# Reading a nanobody interface, swap by swap

The target is a tRNA adenosine deaminase-associated protein from Actinomycetes, and the binder is a 118-residue nanobody.

Target sequence: MDLDAAIAALRAQRSTGAVLGLLDVDDEFFVLIRPSAGGVRLLISDAVAALDYDIAADVLDLLRVELPPDDDALDDAWPEGDLGIVADLGLPADELEILVSDLELYPDEQLDTIARRCGFAAALDELVGS

Starting nanobody: QVQLVESGGGLVQPGGSLRLSCAASGFTFSGSVMNWYRQVPGQGLEWVTSISPGGKTYYADSVKGRFTVSRDNPKSTVSLQMNSLKPEDTGVYYCMAMGTDELIILHWGQGTQVTVSS

Co-folded model of the target and the binder:
């Protein structure tokens, strides 16, 4: 998946209600994407994935984030982006921050929690669990 | 150009029935999971029911046996038949579409008000 293609797909849609894009990349990390007037809101669960995945590197470029040069700082998963991205859908920014910063959770566990809090767990289980 | 337009809400007495409809356009309806949610004032969204592309249905315990979801893929519509309505069913009912592919796109409609009161 090309990030520019994903953003273009979201921007091409005119919705009268809320819209959320979700990318689950190889069960290694996820990206949340929301269209906004003149731009896009982004959250990546693990910025260190930019070392291995072009799409993650592209997310960091849009967020204007550079990875630190210290290899020790790159050992653990590290979220970046808009922590308020799903606040209007039922998961406040401070709670999302705790969730995505919890190193004891795998990305699929973090996604499951987001889906439960935002009310789409059943639909997500149908698409990805089947 | 994605649109989800809910209709069929209204005022009904306890024990009554309503049929909600959601007209969808602008995306591949037949491949999407379609969902109904409701929002009680002062509370978050509550999942009510889902229907898969193949027509398999899922219900929250609070509505099981009283509500029936269905879809008409040629007409790009999903319907919710609500029977034996209770005051606790009062809320704004939203249709939600969940797309497929690598990019999963979720769309919510604008809602239709259901009020169950004497």
């Amino acid at each position: 998946m090309d990030l520019d293609a994903a953003i273009a797909a979201l921007r091409a849609q005119r919705s009268t209600g809320a819209v959320l894009g979700l990318l689950d990349v190889d069960d290694e990390f996820f990206v949340l994407i929301r269209p906004s007037a003149g731009g896009v809101r982004l959250l990546i669960s693990d910025a260190v994935a930019a070392l291995d995945y072009d799409i993650a590197a592209d997310v960091l470029d849009l967020l204007r984030v550079e990875l630190p040069p210290d290899d020790d700082a790159l050992d653990d998963a590290w979220p970046e982006g808009d922590l308020g991205i799903v606040a209007d859908l039922g998961l406040p920014a401070d709670e999302l921050e705790i969730l995505v910063s919890d190193l004891e959770l795998y990305p699929d566990e973090q996604l499951d929690t987001i889906a439960r809090r935002c009310g789409f767990a059943a639909a997500l289980d149908e698409l990805v669990g089947s | 150009q994605v649109q989800l337009v809910e209709s069929g809400g209204g005022l009904v007495q306890p024990g009554g029935s309503l049929r909600l409809s959601c007209a969808a356009s602008g995306f591949t309806f037949s491949g999407s999971v379609m969902n109904w949610y409701r929002q009680v004032p002062g509370q978050g969204l509550e999942w009510v029911t889902s229907i898969s592309p193949g027509g398999k249905t899922y219900y929250a315990d609070s509505v099981k046996g009283r509500f029936t979801v269905s879809r008409d893929n040629p007409k790009s519509t999903v319907s919710l038949q609500m029977n034996s309505l209770k005051p606790e069913d009062t809320g704004v009912y939203y249709c939600m579409a969940m797309g497929t592919d690598e990019l999963i796109i979720l769309h919510w409609g604008q809602g239709t008000q259901v009020t169950v009161s004497s």

Every structure and binding verdict here comes from computation, not experiment. Numbering runs sequentially along each chain rather than following an antibody scheme.

The starting design lays its CDR3 loop alongside a target strand, with binder I104, L106 and the neighbouring framework residue W108 making backbone hydrogen bonds to target L22, L20 and A18. Binder V33, M96, M98 and T100 cover a hydrophobic helical surface formed by target F120, A123, L124 and L127. Each variant is built from the best design so far, the incumbent, and compared with it.

## 1. M98→L

Binder M98, in CDR3, rests against target F120, A123, L124 and L127. With leucine there, predicted affinity decreases, so methionine stays. L98 reaches only target A123 and L127, and binder W108 loses target F120. The branched side chain may fit this surface less comfortably than flexible methionine.

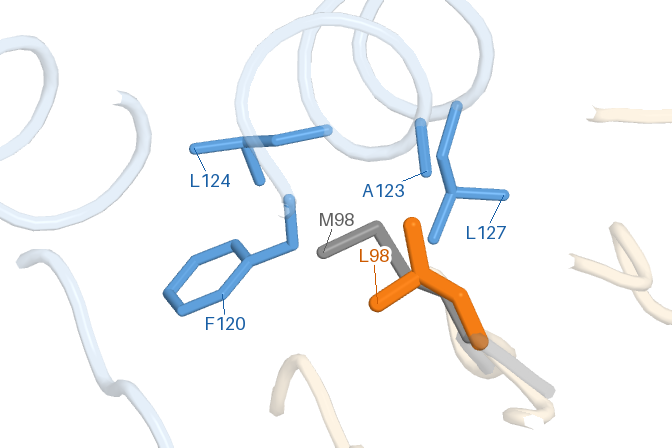
M98→L beside target F120, A123, L124 and L127, with the old side chain gray, the new one orange and target residues blue. The close-ups each come from a single predicted structure, whose polar contacts are dashed; only those that persist from model to model count as bonds in the text.

## 2. M96→W, M98→V and I105→H

In CDR3, M96 touches target F120, M98 covers the helical surface, and I105 meets target L10 and Q13. The variant comes out far behind in the prediction and is dropped. It has no reliable modelled placement, so contacts cannot say whether added bulk, branching or polarity is responsible.

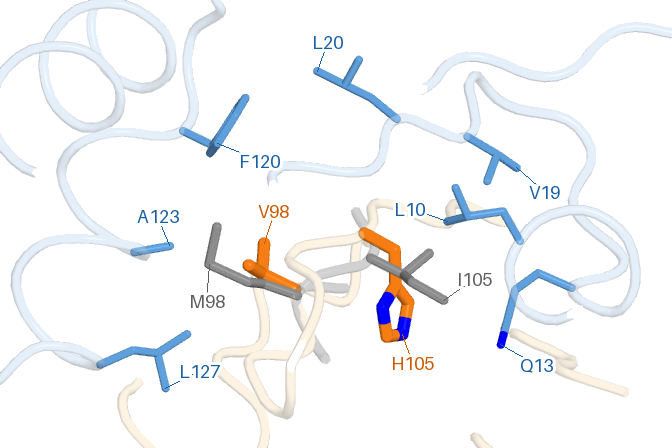
I105→H and M98→V with target L10, Q13, F120, A123 and L127.

## 3. K56→R, T100→R and I105→V

K56, in CDR2, has no consistent partner, while in CDR3 T100 touches target L127 and I105 meets target L10 and Q13. Predicted binding is improved, and all three swaps enter the incumbent. R56 grazes target E126, R100 still lies against target L127, and V105 keeps only target L10. These contacts neither explain the gain nor single out a swap.

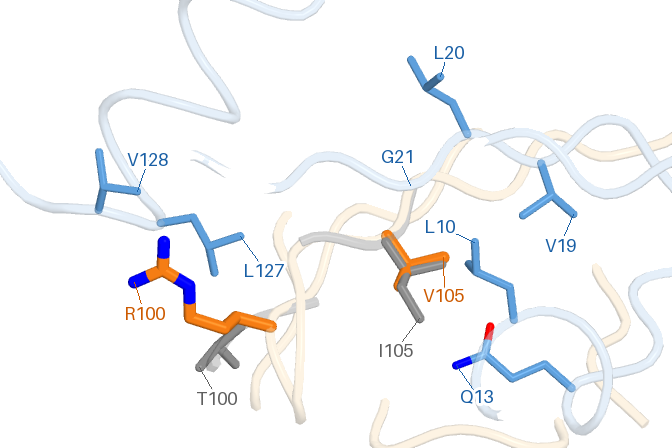
I105→V and T100→R with target L10, Q13, L127 and V128.

## 4. R100→T, E102→D and V105→I

These CDR3 residues contact target L127, M1 and L10, respectively. Together the swaps are predicted to be deleterious, and none is kept. T100 and I105 recover their original contacts, while the shorter D102 leaves target M1 and only brushes target L22 and L23. Undoing two earlier swaps may be the cost, but the aspartate could also contribute.

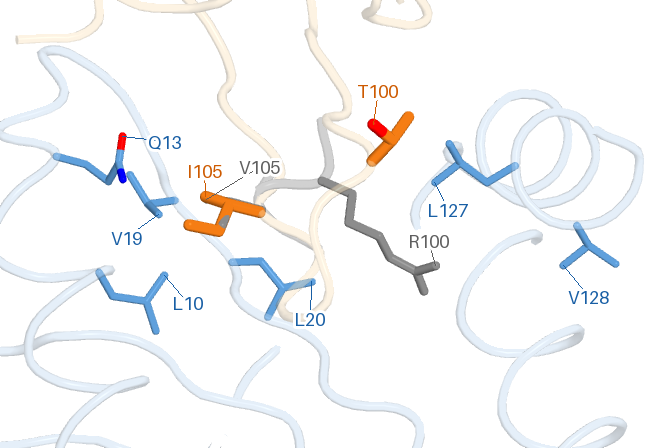
V105→I and R100→T with target L10, Q13, L127 and V128.

## 5. H107→L

H107, at the end of CDR3, hydrogen-bonds to target Q13 and S15 and leans on target Q13 and V19. Predicted affinity increases, making this variant the incumbent. Leucine gives up both hydrogen bonds but keeps the packing. Those bonds may be worth little, since polar groups must shed water to form them.

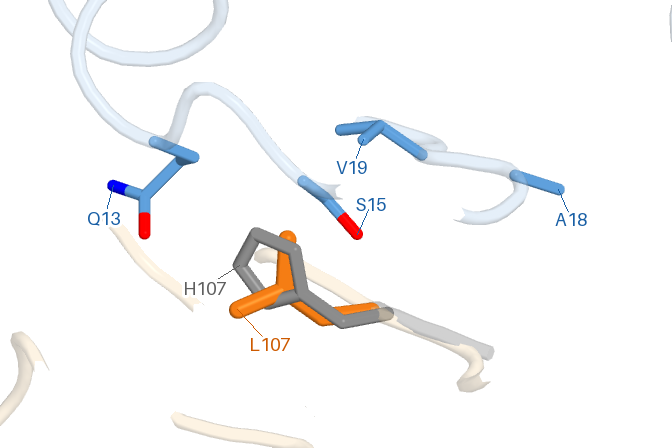
H107→L among target Q13, S15, A18 and V19.

## 6. R100→A

Binder R100 lies against target L127. Trimming it to alanine reduces predicted binding, so arginine remains. A100 still touches the same leucine, leaving no obvious lost contact to blame. Arginine's length or charge may help against this acidic target.

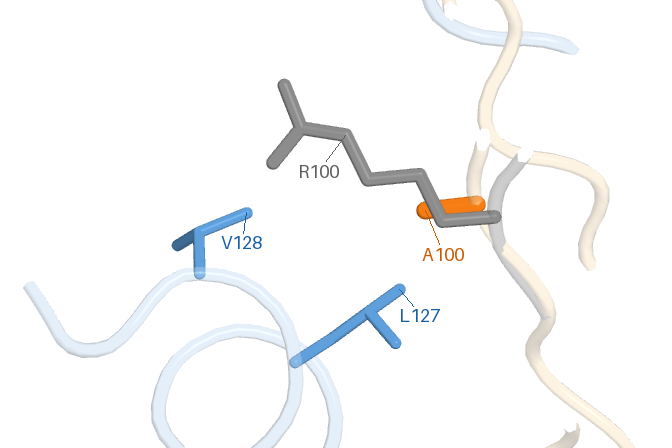
R100→A next to target L127 and V128.

## 7. M98→W

Binder M98 again starts against target F120, A123, L124 and L127. Predicted affinity decreases sharply with tryptophan, and the incumbent stands. No trustworthy arrangement of the complex emerges. A plausible reading is that the rigid double ring is too large for the space beside the helix.

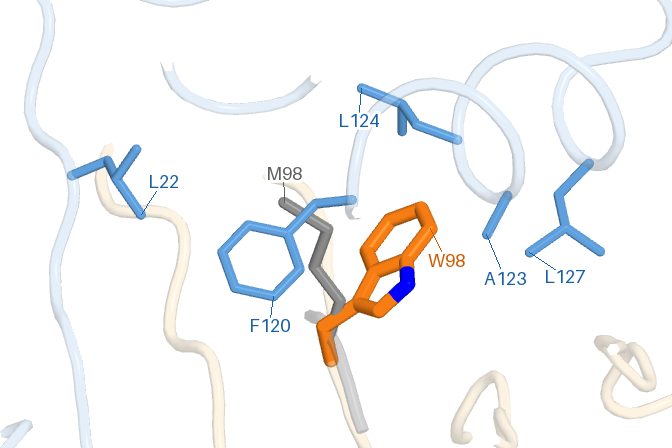
M98→W with target L22, F120, A123, L124 and L127.

## 8. Y58→H, R100→E, L106→Y and L107→Y

Y58, in CDR2, hydrogen-bonds to target E126. In CDR3, R100 touches target L127, L106 sits against target L20 and F120, and L107 meets target Q13 and V19. The set is predicted to be strongly deleterious and is discarded. The nanobody's placement becomes uncertain. Tyrosines could crowd the paired strands, or the charge reversal could repel the target, but neither effect is isolated.

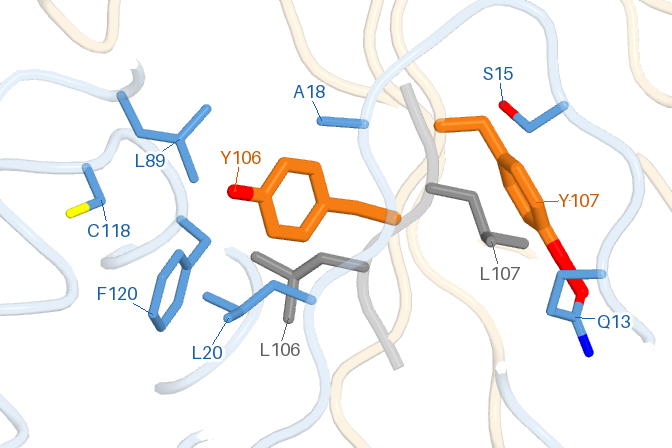
L106→Y and L107→Y with target Q13, A18, L20, L89 and F120.

## 9. R100→S, E102→G, L103→I and L107→H

Along CDR3, R100 contacts target L127, E102 target M1, L103 target M1, L10 and L23, and L107 target Q13 and V19. Predicted binding is greatly reduced, so the incumbent is retained. S100 keeps its partner, G102 makes only glancing contacts, and H107 regains a hydrogen bond to target Q13. I103 lies against target L22 and L23, leaving M1 and L10. That shift and the missing arginine are plausible but unseparated causes.

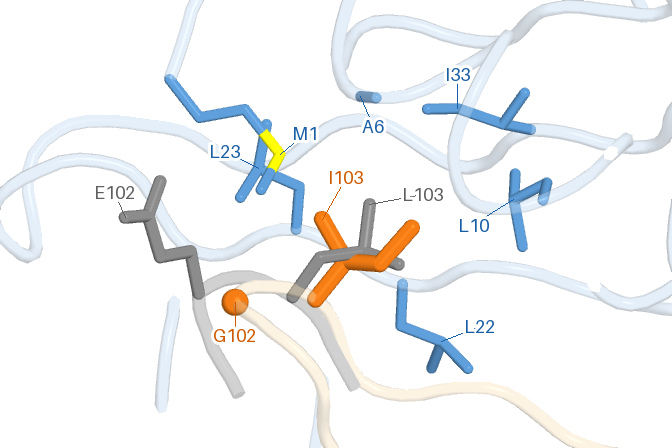
L103→I and E102→G with target M1, A6, L10, L22 and L23.

## 10. V105→R

In the incumbent, binder V105 touches target L10 and Q13. Arginine comes out far behind in the prediction and is rejected. It keeps only target L10, while binder L103 loses target L23 and binder V2 loses a backbone hydrogen bond to target Q13. A charge is probably costly in this largely hydrophobic spot.

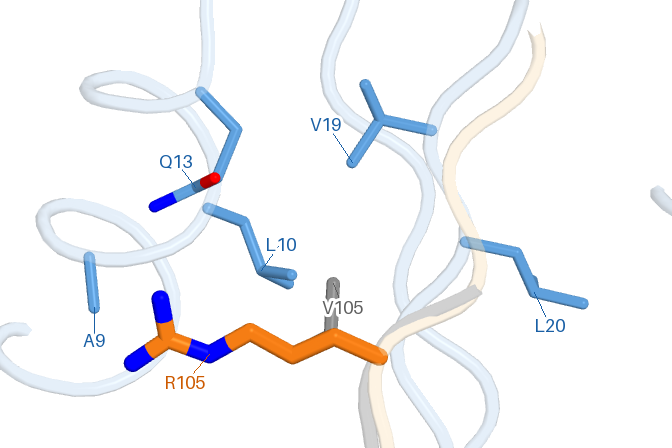
V105→R with target A9, L10, Q13, V19 and L20.

## 11. S50→N

S50, in CDR2, only skims target A122 and A123. Predicted binding is essentially unchanged, and serine stays. Asparagine makes the same faint contacts, suggesting that neither side chain contributes much.

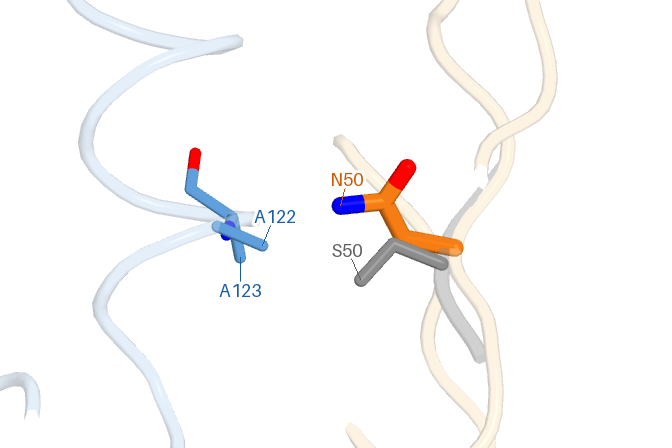
S50→N near target A122 and A123.

## 12. M98→L

This swap returns on the current incumbent, where binder M98 still touches target F120, A123, L124 and L127. Predicted affinity decreases steeply, and methionine is kept. Leucine holds the other contacts but again misses target F120. Its branched shape may matter more than that one lost contact.

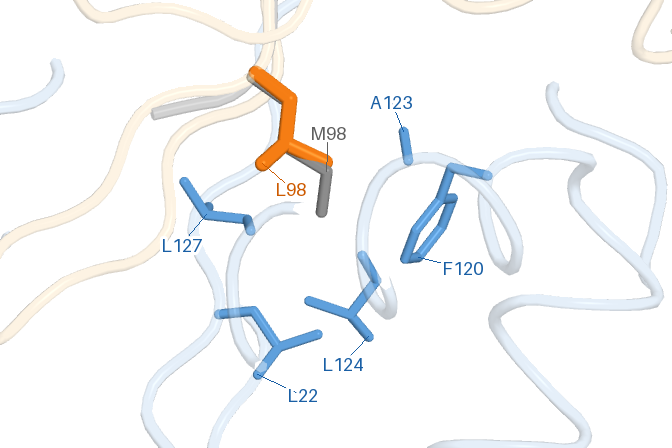
M98→L with target L22, F120, A123, L124 and L127.

## 13. G99→Y

G99, in CDR3, has only a marginal contact with target L127. Tyrosine is predicted to be beneficial and joins the incumbent. It hydrogen-bonds to target Q13, and binder Y37 gains a bond to the backbone of target C118. Binder Y58 and L103 also pick up contacts, while W47 and R100 lose some. The gain may reflect both tyrosine's reach and a resettling of the interface.

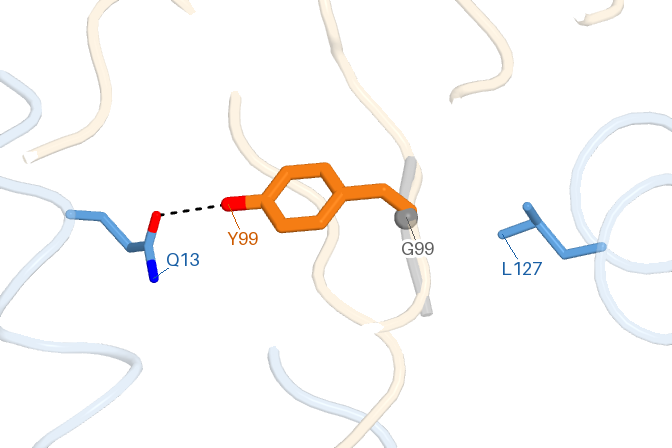
G99→Y with target Q13 and L127.

## 14. G55→S, M98→A, E102→G and L107→H

G55, in CDR2, has no regular partner. In CDR3, M98 covers the helical surface, E102 touches target M1, and L107 meets target Q13, S15 and V19. The variant comes out ahead in the prediction, and all four swaps carry forward.

S55 remains unengaged, A98 and G102 scarcely reach the target, and H107 hydrogen-bonds to target S15. Binder R100 now bonds to the backbone of target L127, and binder P53 meets target E126. Methionine's contacts are thus dispensable in this setting. A small residue at 98 may let the loop settle differently, though no swap can be credited alone.

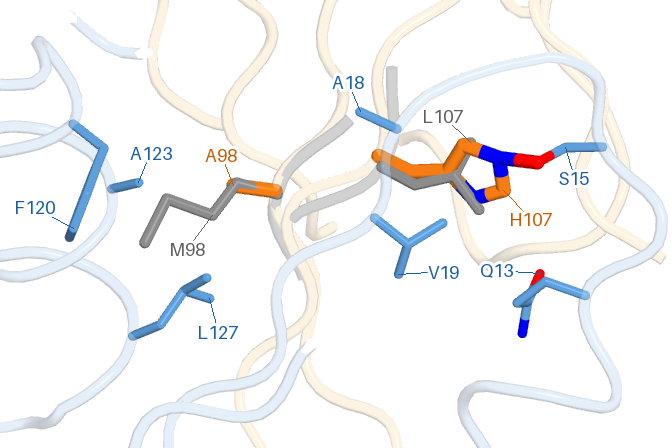
L107→H and M98→A with target Q13, S15, V19, F120, A123 and L127.

## 15. V105→W

Binder V105 now touches just target L10. Tryptophan is predicted to be neutral, so valine stays. The ring spreads across target A6, L10, V19, L20, G21 and I33, but binder L45 loses its backbone hydrogen bond to target D88. The site appears to accept hydrophobic bulk, with losses elsewhere perhaps offsetting the extra packing.

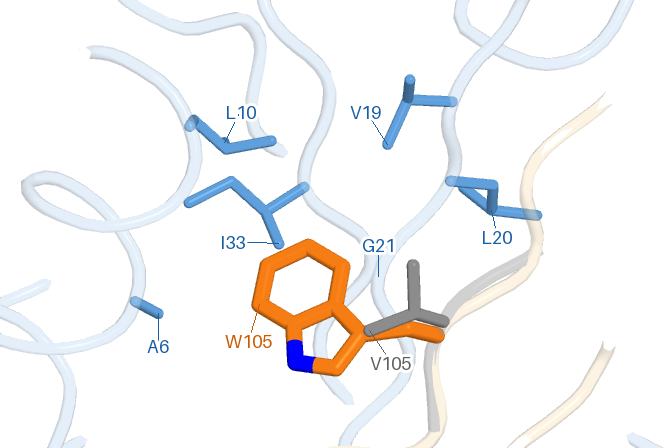
V105→W among target A6, L10, V19, L20, G21 and I33.

## 16. P53→Y, Y58→W, G102→W and H107→Q

In CDR2, P53 touches target E126 and Y58 target A122. In CDR3, G102 grazes target M1 and H107 meets target Q13, S15 and V19. The prediction is about level, leaving the incumbent in place. Y53 has no stable contact, W58 adds target E126, and W102 reaches target M1 and A6. Q107 hydrogen-bonds to target Q13 and the backbone of target G17 and A18. Gains and losses may cancel.

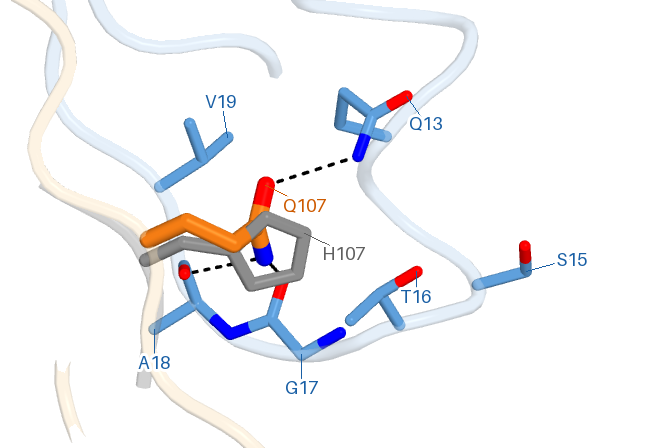
H107→Q with target Q13, S15, T16, G17, A18 and V19.

## 17. G102→I

Binder G102 makes only light contact with target M1. Isoleucine leaves predicted binding about the same and is not adopted. It touches target M1, A5, A6 and A9, so covering this end of the target seems to add little.

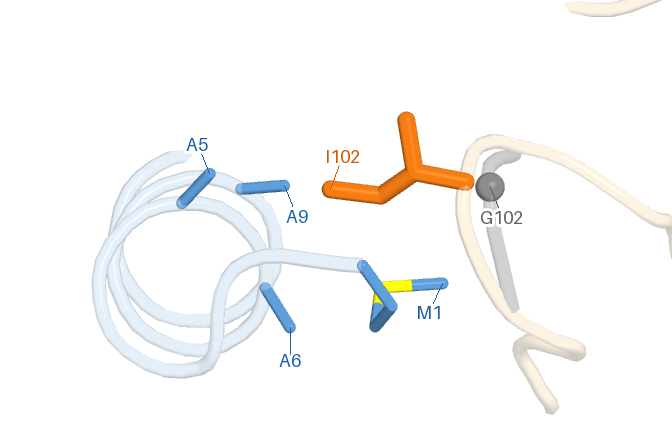
G102→I beside target M1, A5, A6 and A9.

## 18. H107→D

Binder H107 rests against target Q13, S15 and V19 and hydrogen-bonds to that serine. The swap is predicted to be neutral, and histidine remains. Aspartate keeps the hydrogen bond but loses the packing, suggesting that this position is fairly tolerant.

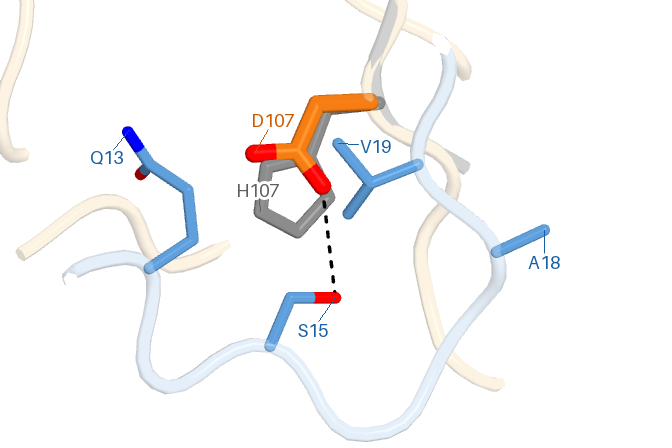
H107→D with target Q13, S15, A18 and V19.

## The final design and what this target wants

The best design overall is variant 14, which comes out far ahead of the start in the prediction and has a confidently modelled interface. It carries G55→S, K56→R, M98→A, G99→Y, T100→R, E102→G and I105→V, with position 107 back at histidine.

Final nanobody: QVQLVESGGGLVQPGGSLRLSCAASGFTFSGSVMNWYRQVPGQGLEWVTSISPGSRTYYADSVKGRFTVSRDNPKSTVSLQMNSLKPEDTGVYYCMAAYRDGLIVLHWGQGTQVTVSS

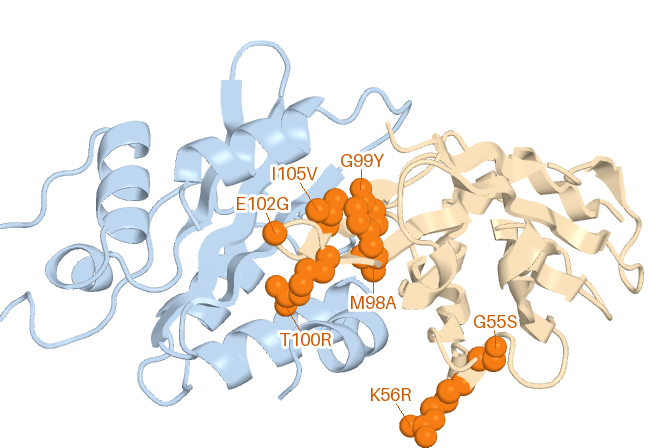
The final complex, with the target pale blue, the binder pale orange and side chains that differ from the start as orange spheres.

The predictions favor a binder that pairs with the target strand through I104, L106 and W108, whose hydrophobic side chains cover target L22, L127, L20, F120 and L89. Binder L103 extends that packing, V33 meets the helix, and framework Y37, L45, W47 and Q110 hydrogen-bond to the target backbone.

Within CDR3, single swaps favor tyrosine over glycine at 99 and arginine over alanine at 100. Position 98 suits methionine or, alongside other swaps, alanine. Position 105 suits a hydrophobic residue, with valine doing as well as tryptophan. Positions 102 and 107 are more permissive, although leucine at 107 comes out ahead of histidine in an earlier incumbent.

The predictions disfavor leucine or tryptophan at 98 and arginine at 105. Tyrosine at 106 and isoleucine at 103 deserve caution, though both appear only in combinations. Extra contacts alone do not reliably raise predicted affinity.